# Designing a minibinder for a Dps family protein

The target was a Dps family protein from Ferruginibacter.

Target sequence: MKPNLGIPENHLQVISLELNKLLSDEFILYTKSRNYHWNIEGSNFSEMHQFYERQVNEINVMIDDIAERIRTIGFYAEARLEDYLKLTSLIEQPFTNSQNDQLKNLLGSHETIINNLRRLATLFADKHKDVGSSDFAVQLLEKHEKMAWMIRAHLSGH

The binder was a 63-residue miniprotein with three helices.

Starting sequence: GKTEFEKIIERVRDKYPKEAKKIEKAYEKARKVAKKKGYDEELYSEAITDIQDQAVDLLEKLE

Modelled complex:
């Protein structure tokens, strides 16, 4: 059953494309964060293992929220790894045990997503007249900005 | 399965077949380049967004 949300279907399809692209980026970021959570080594292992776990858990919640928003506006969420790889803007780096490289890789991905979410907040509100999706994008933007700050704090010594 | 981008391309193909094919080729070329080492995530994101916006522009013209 198609929803009647006061937004034309063509606009909802474009919003769905953007949210599915975002969902794909979040799955790649999730996977990269889990890689570092599982594989971190070093003298501050306990701190970094727990830090990556907290990041992973936050991304997992955002993934569910994004998929359910896509369903809410009447479209199917992408749910295959193959499709995520087709849509994502993120790049997976080769394996690294360097804590600084891990943090820099994740920071870059958060910043890519932050830049996209800032674009989406304006796009959804202004072009598509979907203030609900715009507010949703702003909430994710603020979460990612805080997560990026936490990563920058671990890159101290600049 | 077809992604939402591929579904949009399908919707515009009947009326804009040359444009849809050009957009599809640009998308696959961008993905191939991004798989090479040293590609910048932000530049890739901008390129993909621009290509997808071309498809969205065609979708809007169906109105």
């Amino acid at each position: 059953m198609k929803p009647n949300l006061g937004i034309p279907e063509n606009h909802l399809q474009v919003i769905s494309l953007e949210l599915n692209k975002l969902l794909s980026d979040e799955f790649i970021l999730y996977t990269k964060s889990r890689n570092y959570h599982w594989n971190i080594e070093g003298s501050n292992f306990s701190e970094m293992h727990q830090f990556y776990e907290r990041q992973v858990n936050e991304i997992n919640v955002m993934i569910d929220d994004i998929a359910e928003r896509i369903r809410t506006i009447g479209f199917y969420a992408e749910a295959r790894l193959e499709d995520y790889l087709k849509l994502t803007s993120l790049i997976e780096q080769p394996f690294t045990n360097s804590q600084n490289d891990q943090l820099k890789n994740l920071l870059g991905s958060h910043e890519t997503i932050i830049n996209n979410l800032r674009r989406l907040a304006t796009l959804f509100a202004d072009k598509h007249k979907d203030v609900g999706s715009s507010d949703f994008a702003v909430q994710l933007l603020e979460k990612h900005e805080k997560m990026a700050w936490m990563i920058r704090a671990h890159l101290s010594g600049h | 399965g077809k992604t939402e981008f591929e579904k949009i391309i399908e919707r515009v193909r009947d009326k804009y077949p040359k444009e849809a094919k050009k957009i599809e080729k640009a998308y696959e070329k961008a993905r191939k380049v991004a798989k090479k080492k040293g590609y910048d995530e932000e530049l890739y994101s901008e390129a993909i967004t621009d290509i997808q916006d071309q498809a969205v522009d065609l979708l809007e013209k169906l109105e």

The site covered a helical stretch of the target from N10 to K21, the region from E78 to I91, and nearby helical residues including T112 and K127. All structures and binding outcomes here were computed predictions, and none was measured in an assay.

Each variant was built on the current lead, the best design up to that point, and compared with it. Changes always refer to binder residues.

## Y27F

Y27, in helix 2, hydrogen-bonded to the backbone of target K86. With Y27F introduced, predicted affinity fell sharply. Phenylalanine only grazed K86, suggesting that the missing hydroxyl had been an important anchor.

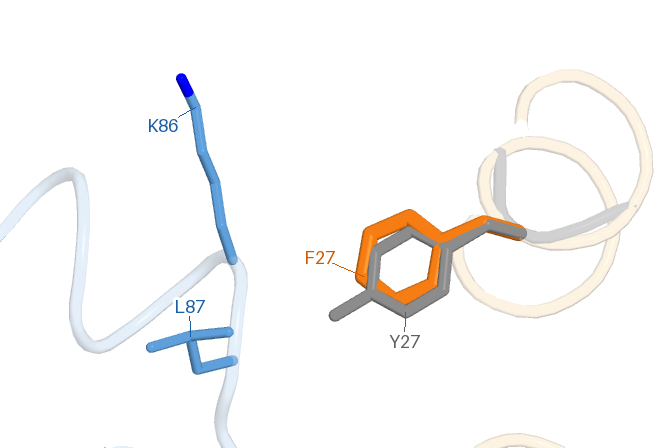
Y27F beside target K86 and L87, with the old side chain gray, the new one orange and target residues blue. Throughout, dashed lines are the polar contacts of just the one model drawn; a bond that most other predictions lack is treated as absent in the text.

## E60L

E60, in helix 3, formed a salt bridge with target K127. Following E60L, the target was predicted to be bound far better, and this variant became the lead.

Leucine rested against target N10 and H11, while binder D57 took over the bridge to K127. Binder L59 also met target N10, and binder E4 gained a hydrogen bond to target S16. The design probably profited from adding nonpolar contact while keeping a charge pair.

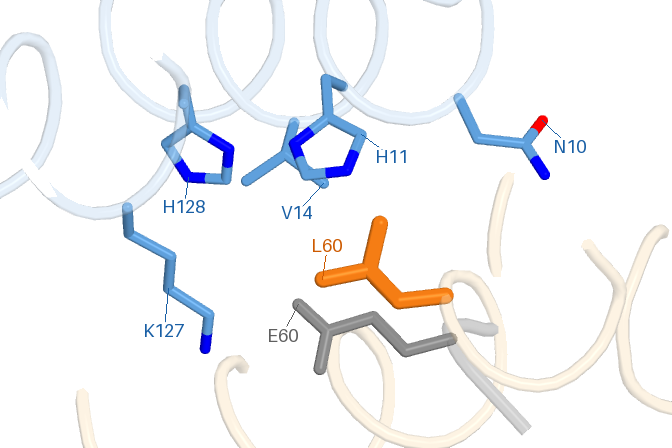
E60L with target N10, H11, V14 and K127.

## D57E

D57, in helix 3, now held the bridge to target K127. The D57E variant's predicted affinity was maintained, and the lead was kept. Glutamate formed the same bridge, so either acid seemed to serve.

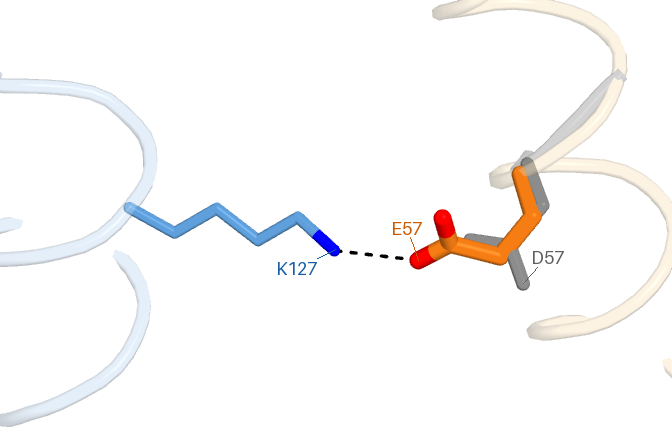
D57E with target K127.

## T3S + S45A + Q52M + L60E

T3, in the opening loop, lay against target D83, K86 and L87. In helix 3, S45 brushed target S89 and T112, Q52 hydrogen-bonded to target K21, and L60 met target N10 and H11.

The model's call was that binding went far down, so the lead stood. The binder could not be placed reliably. Undoing E60L may have contributed, but the starting design had docked with glutamate there, so the other changes probably mattered too.

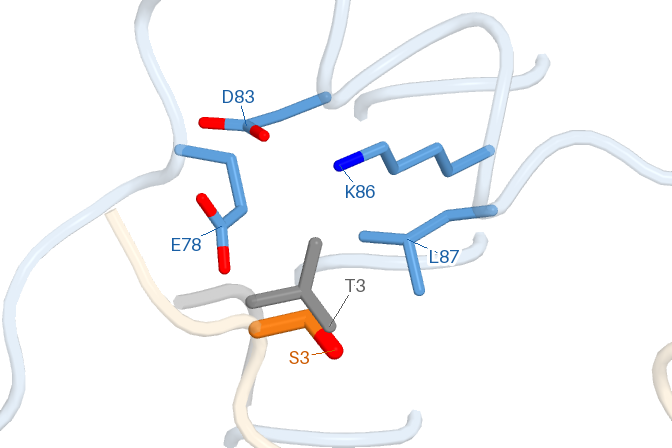
T3S with target E78, D83, K86 and L87.

## E6L + R31Q + A34G + Y39H

E6 in helix 1 formed a salt bridge with target K86, which R31 in helix 2 also touched. A34 in helix 2 grazed target I91, and loop residue Y39 rested on it.

According to the model, this set likely had no effect on binding, and it was not adopted. L6 and G34 had no lasting target contact, and H39 only brushed I91. New hydrogen bonds, from Q31 to the target's K86 backbone and from the binder's G1 backbone to target E82, D83 and K86, may have offset the losses.

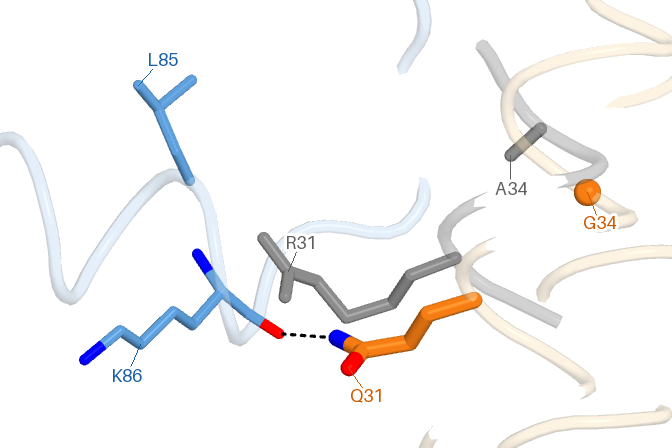
R31Q and A34G with target L85 and K86.

## F5H

F5, in helix 1, lightly touched target L17 and L87. With F5H introduced, computed affinity dropped steeply, and the change was discarded.

Histidine made the same light contacts, although binder E4 lost its bond to target S16. The contacts explained little, but a polar ring may have been poorly suited to lying near two leucines.

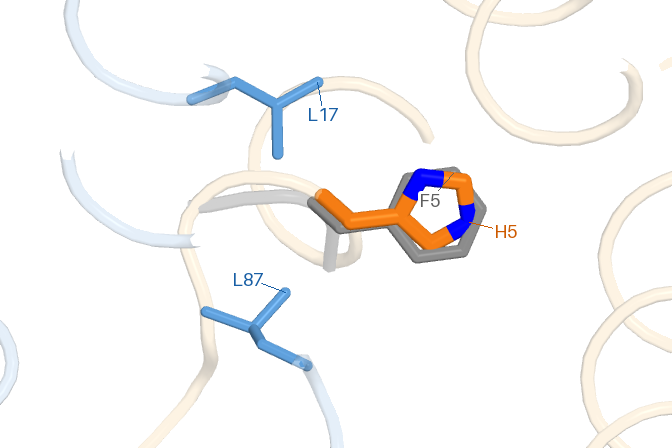
F5H with target L17 and L87.

## L59K

L59, in helix 3, lay against target N10 and Q13. Following L59K, the target was expected to be bound far worse than by the current lead, which stayed.

Lysine hydrogen-bonded to both residues, but binder E4 lost contacts with target Q13 and S16. Exposed hydrogen bonds compete with water, and these probably could not repay the lost packing.

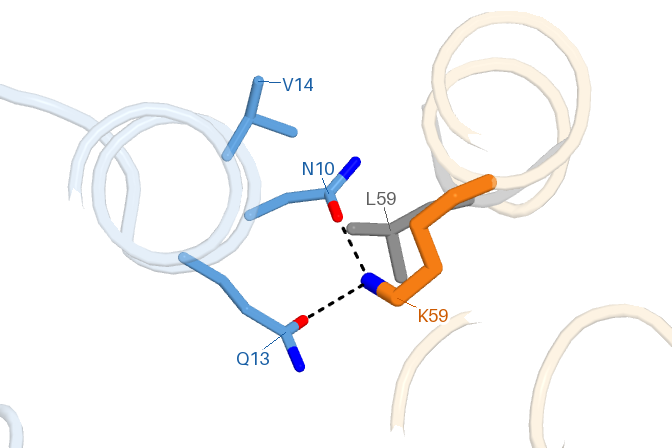
L59K with target N10, Q13 and V14.

## K18E + K37P + I48L + Q52S

K18 in helix 2 had no lasting target contact, and loop residue K37 grazed target P94. In helix 3, I48 brushed target S89, while Q52 touched and hydrogen-bonded to target K21.

This variant's predicted affinity increased, and all four changes entered the lead. Binder E18 and P37 made no persistent target contact, L48 lightly touched target L87, T88 and S89, and S52 kept the bond to K21. A better fit along helix 3 was plausible, but no single change could be credited.

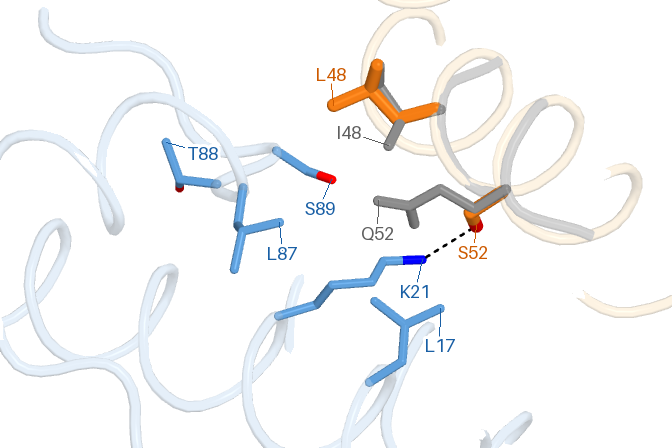
Q52S and I48L with target L17, K21, L87, T88 and S89.

## K2M

K2, in the opening loop, grazed target E78. The prediction for K2M was flat, so lysine stayed. Methionine touched E78 just as lightly, suggesting that the charge contributed little. Binder E4 lost its bond to target S16 without evident cost.

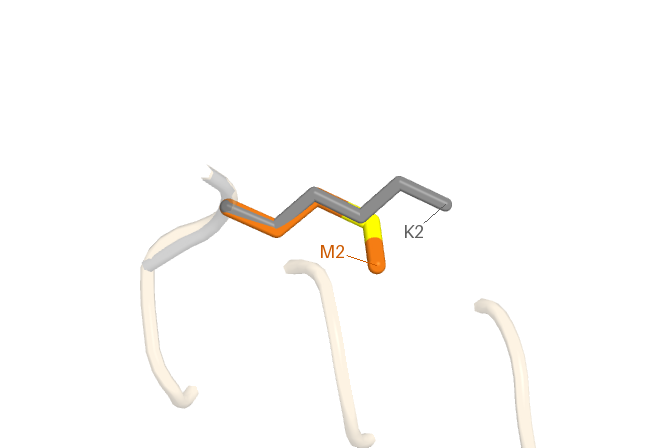
K2M, with no target residue close enough to be drawn.

## E4A + D40Y + E41D + Y44W

E4, in helix 1, hydrogen-bonded to target Q13 and S16, touched target L17, and bonded through its backbone to target E78. Loop residue D40 grazed target I91. In helix 3, E41 lay against target L90, I91 and T112, hydrogen-bonding to S109, T112 and the I91 backbone. Y44 rested on target S89 and I91.

The model indicated that this set likely diminished binding, and it was dropped. A4 lost the side-chain hydrogen bonds, Y40 found no steady partner, and the shorter D41 no longer bonded to S109 or T112. W44 covered target T88 through I91, but that broader contact apparently could not make up for the losses.

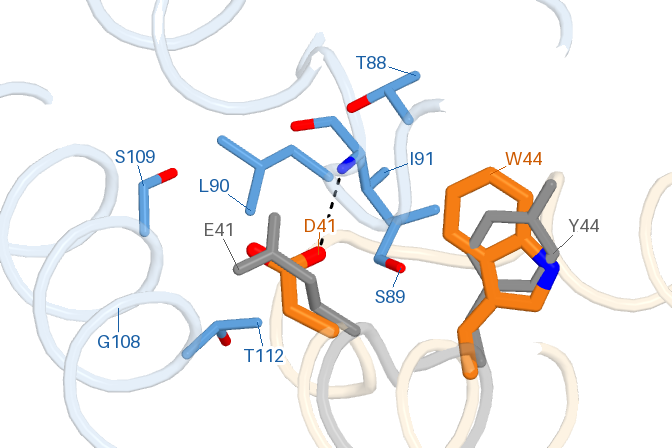
E41D and Y44W with target T88 through I91, S109 and T112.

## E4D

E4, with its bonds to target Q13 and S16, was next changed alone. With E4D introduced, modelled affinity fell, so glutamate stayed.

Aspartate hydrogen-bonded to target S16, N20 and the L17 backbone, but lost Q13 and sat near the like charge of target E78. Like alanine, it probably lacked the reach for Q13, and repulsion may have added a penalty.

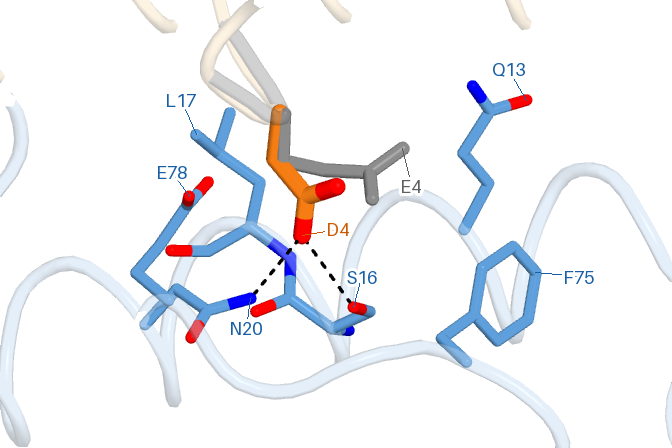
E4D with target Q13, S16, L17, N20 and E78.

## I8N

I8, in helix 1, nestled against target Q13 and L17. Following I8N, the target was predicted to be bound far worse, and the lead was unchanged. No dependable docking arrangement emerged. A polar amide was probably a poor substitute for hydrophobic contact with L17.

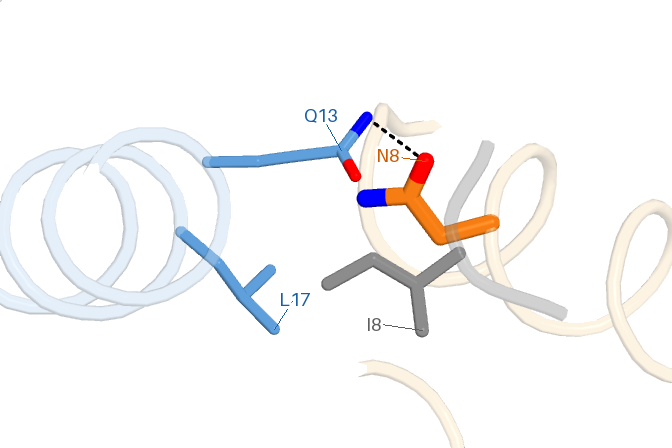
I8N with target Q13 and L17.

## I8L + E19I + S45A + L48I

I8 touched target Q13 and L17, while E19 in helix 2 had no steady partner. In helix 3, S45 brushed target S89 and T112, and L48 brushed target L87 through S89.

This variant's computed affinity decreased greatly, and it was set aside. Its position on the target was uncertain, leaving no contacts to interpret. S45A had also appeared in an earlier variant that could not be placed, but was never tested alone.

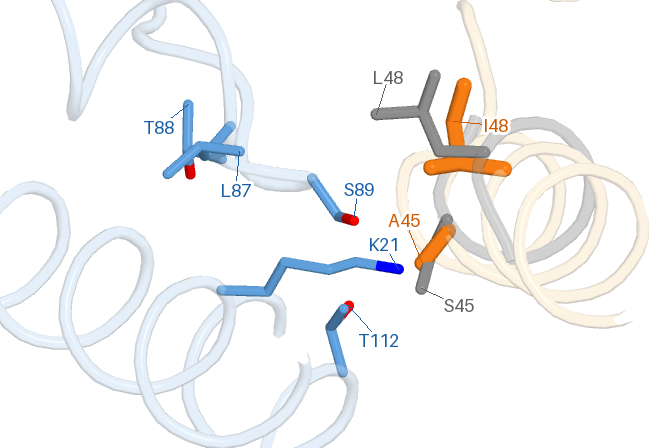
L48I and S45A with target K21, L87, T88, S89 and T112.

## A47E

A47, in helix 3, made no lasting contact with the target. The model's call for A47E was that binding went up, and the change joined the lead. Glutamate made no lasting contact either, so the contacts did not explain the gain.

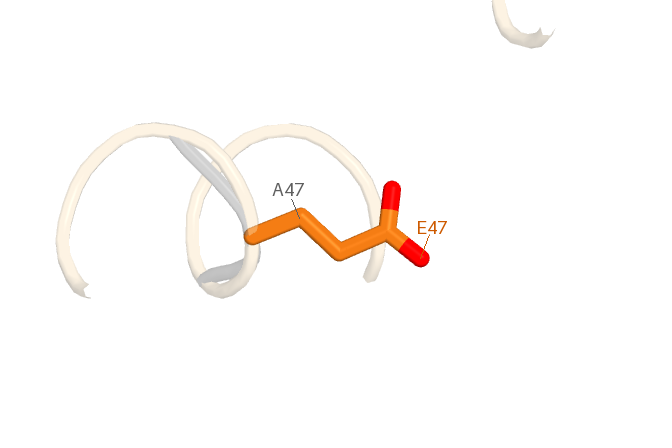
A47E, with no target residue near enough to be shown.

## G1M

G1, at the binder's N-terminus, grazed target R80 and D83. By the model's account, G1M likely left binding unchanged, and glycine was retained. Methionine touched the same residues just as lightly, and a new contact between binder T3 and target E78 brought no evident benefit.

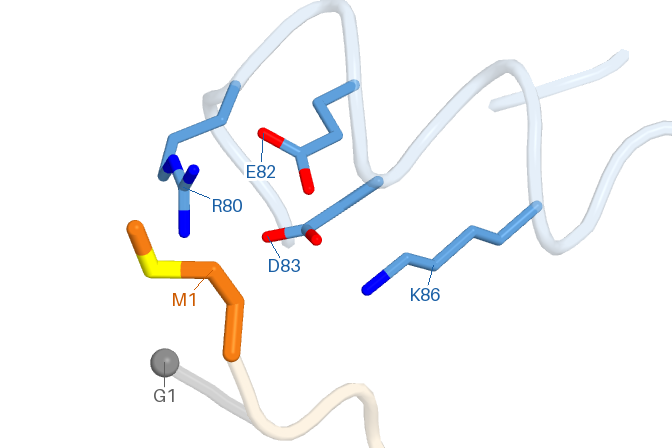
G1M with target R80, E82, D83 and K86.

## I8L + E28K + P37K + S52F

I8 lay against target Q13 and L17, and S52 hydrogen-bonded to target K21. E28 in helix 2 and loop residue P37 had no steady target partners. With these changes introduced, predicted affinity fell, and the lead stood.

L8 only skimmed Q13 and L17, and neither new lysine engaged the target. F52 touched target L17, K21 and L87 but gave up the hydrogen bond, while binder E41 lost its bond to target T112. Looser packing and lost bonds were both plausible causes. Since this variant still docked, I8L alone probably did not explain the earlier loss of placement.

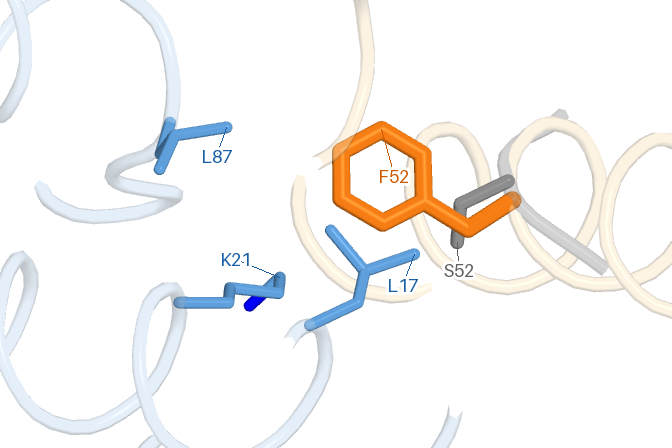
S52F with target L17, K21 and L87.

## The final design

The best design carried K18E + K37P + A47E + I48L + Q52S + E60L. It was predicted to bind far better than the start, with a confidently modelled interface.

Final sequence: GKTEFEKIIERVRDKYPEEAKKIEKAYEKARKVAKKPGYDEELYSEELTDISDQAVDLLLKLE

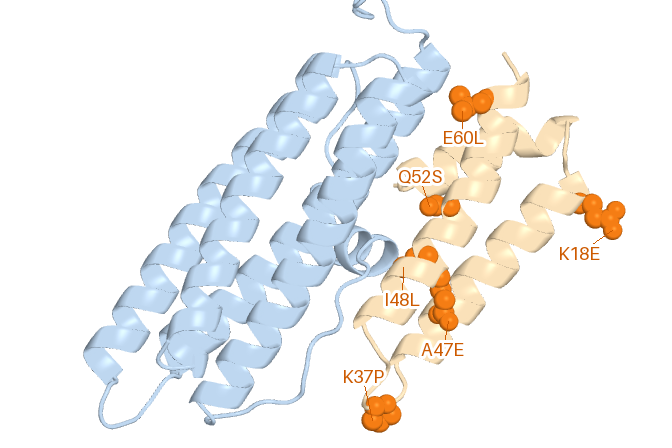
The final complex, with the target pale blue, the binder pale orange and side chains that differ from the start as orange spheres.

## What the target wants from a binder

The predictions favored nonpolar side chains along the target's N10 to L17 stretch: binder F5 and I8 near L17, L59 against N10 and Q13, and L60 against N10, H11 and V14. Polar alternatives at these positions fared much worse, even lysine at 59 with its new hydrogen bonds.

Polar groups were favored where they reached particular partners, most clearly the hydroxyl of binder Y27 at the target's K86 backbone and the long acid of binder E4 at target Q13. Removing that hydroxyl or shortening that acid was best avoided. With less certainty, since they were only changed in groups, the predictions supported binder E41 at target S109 and T112, Y44 against target S89 and I91, and a hydrogen-bonding residue at 52 facing target K21. They also favored glutamate over alanine at binder position 47, for no visible reason, while tolerating either acid at 57 and methionine at 1 or 2.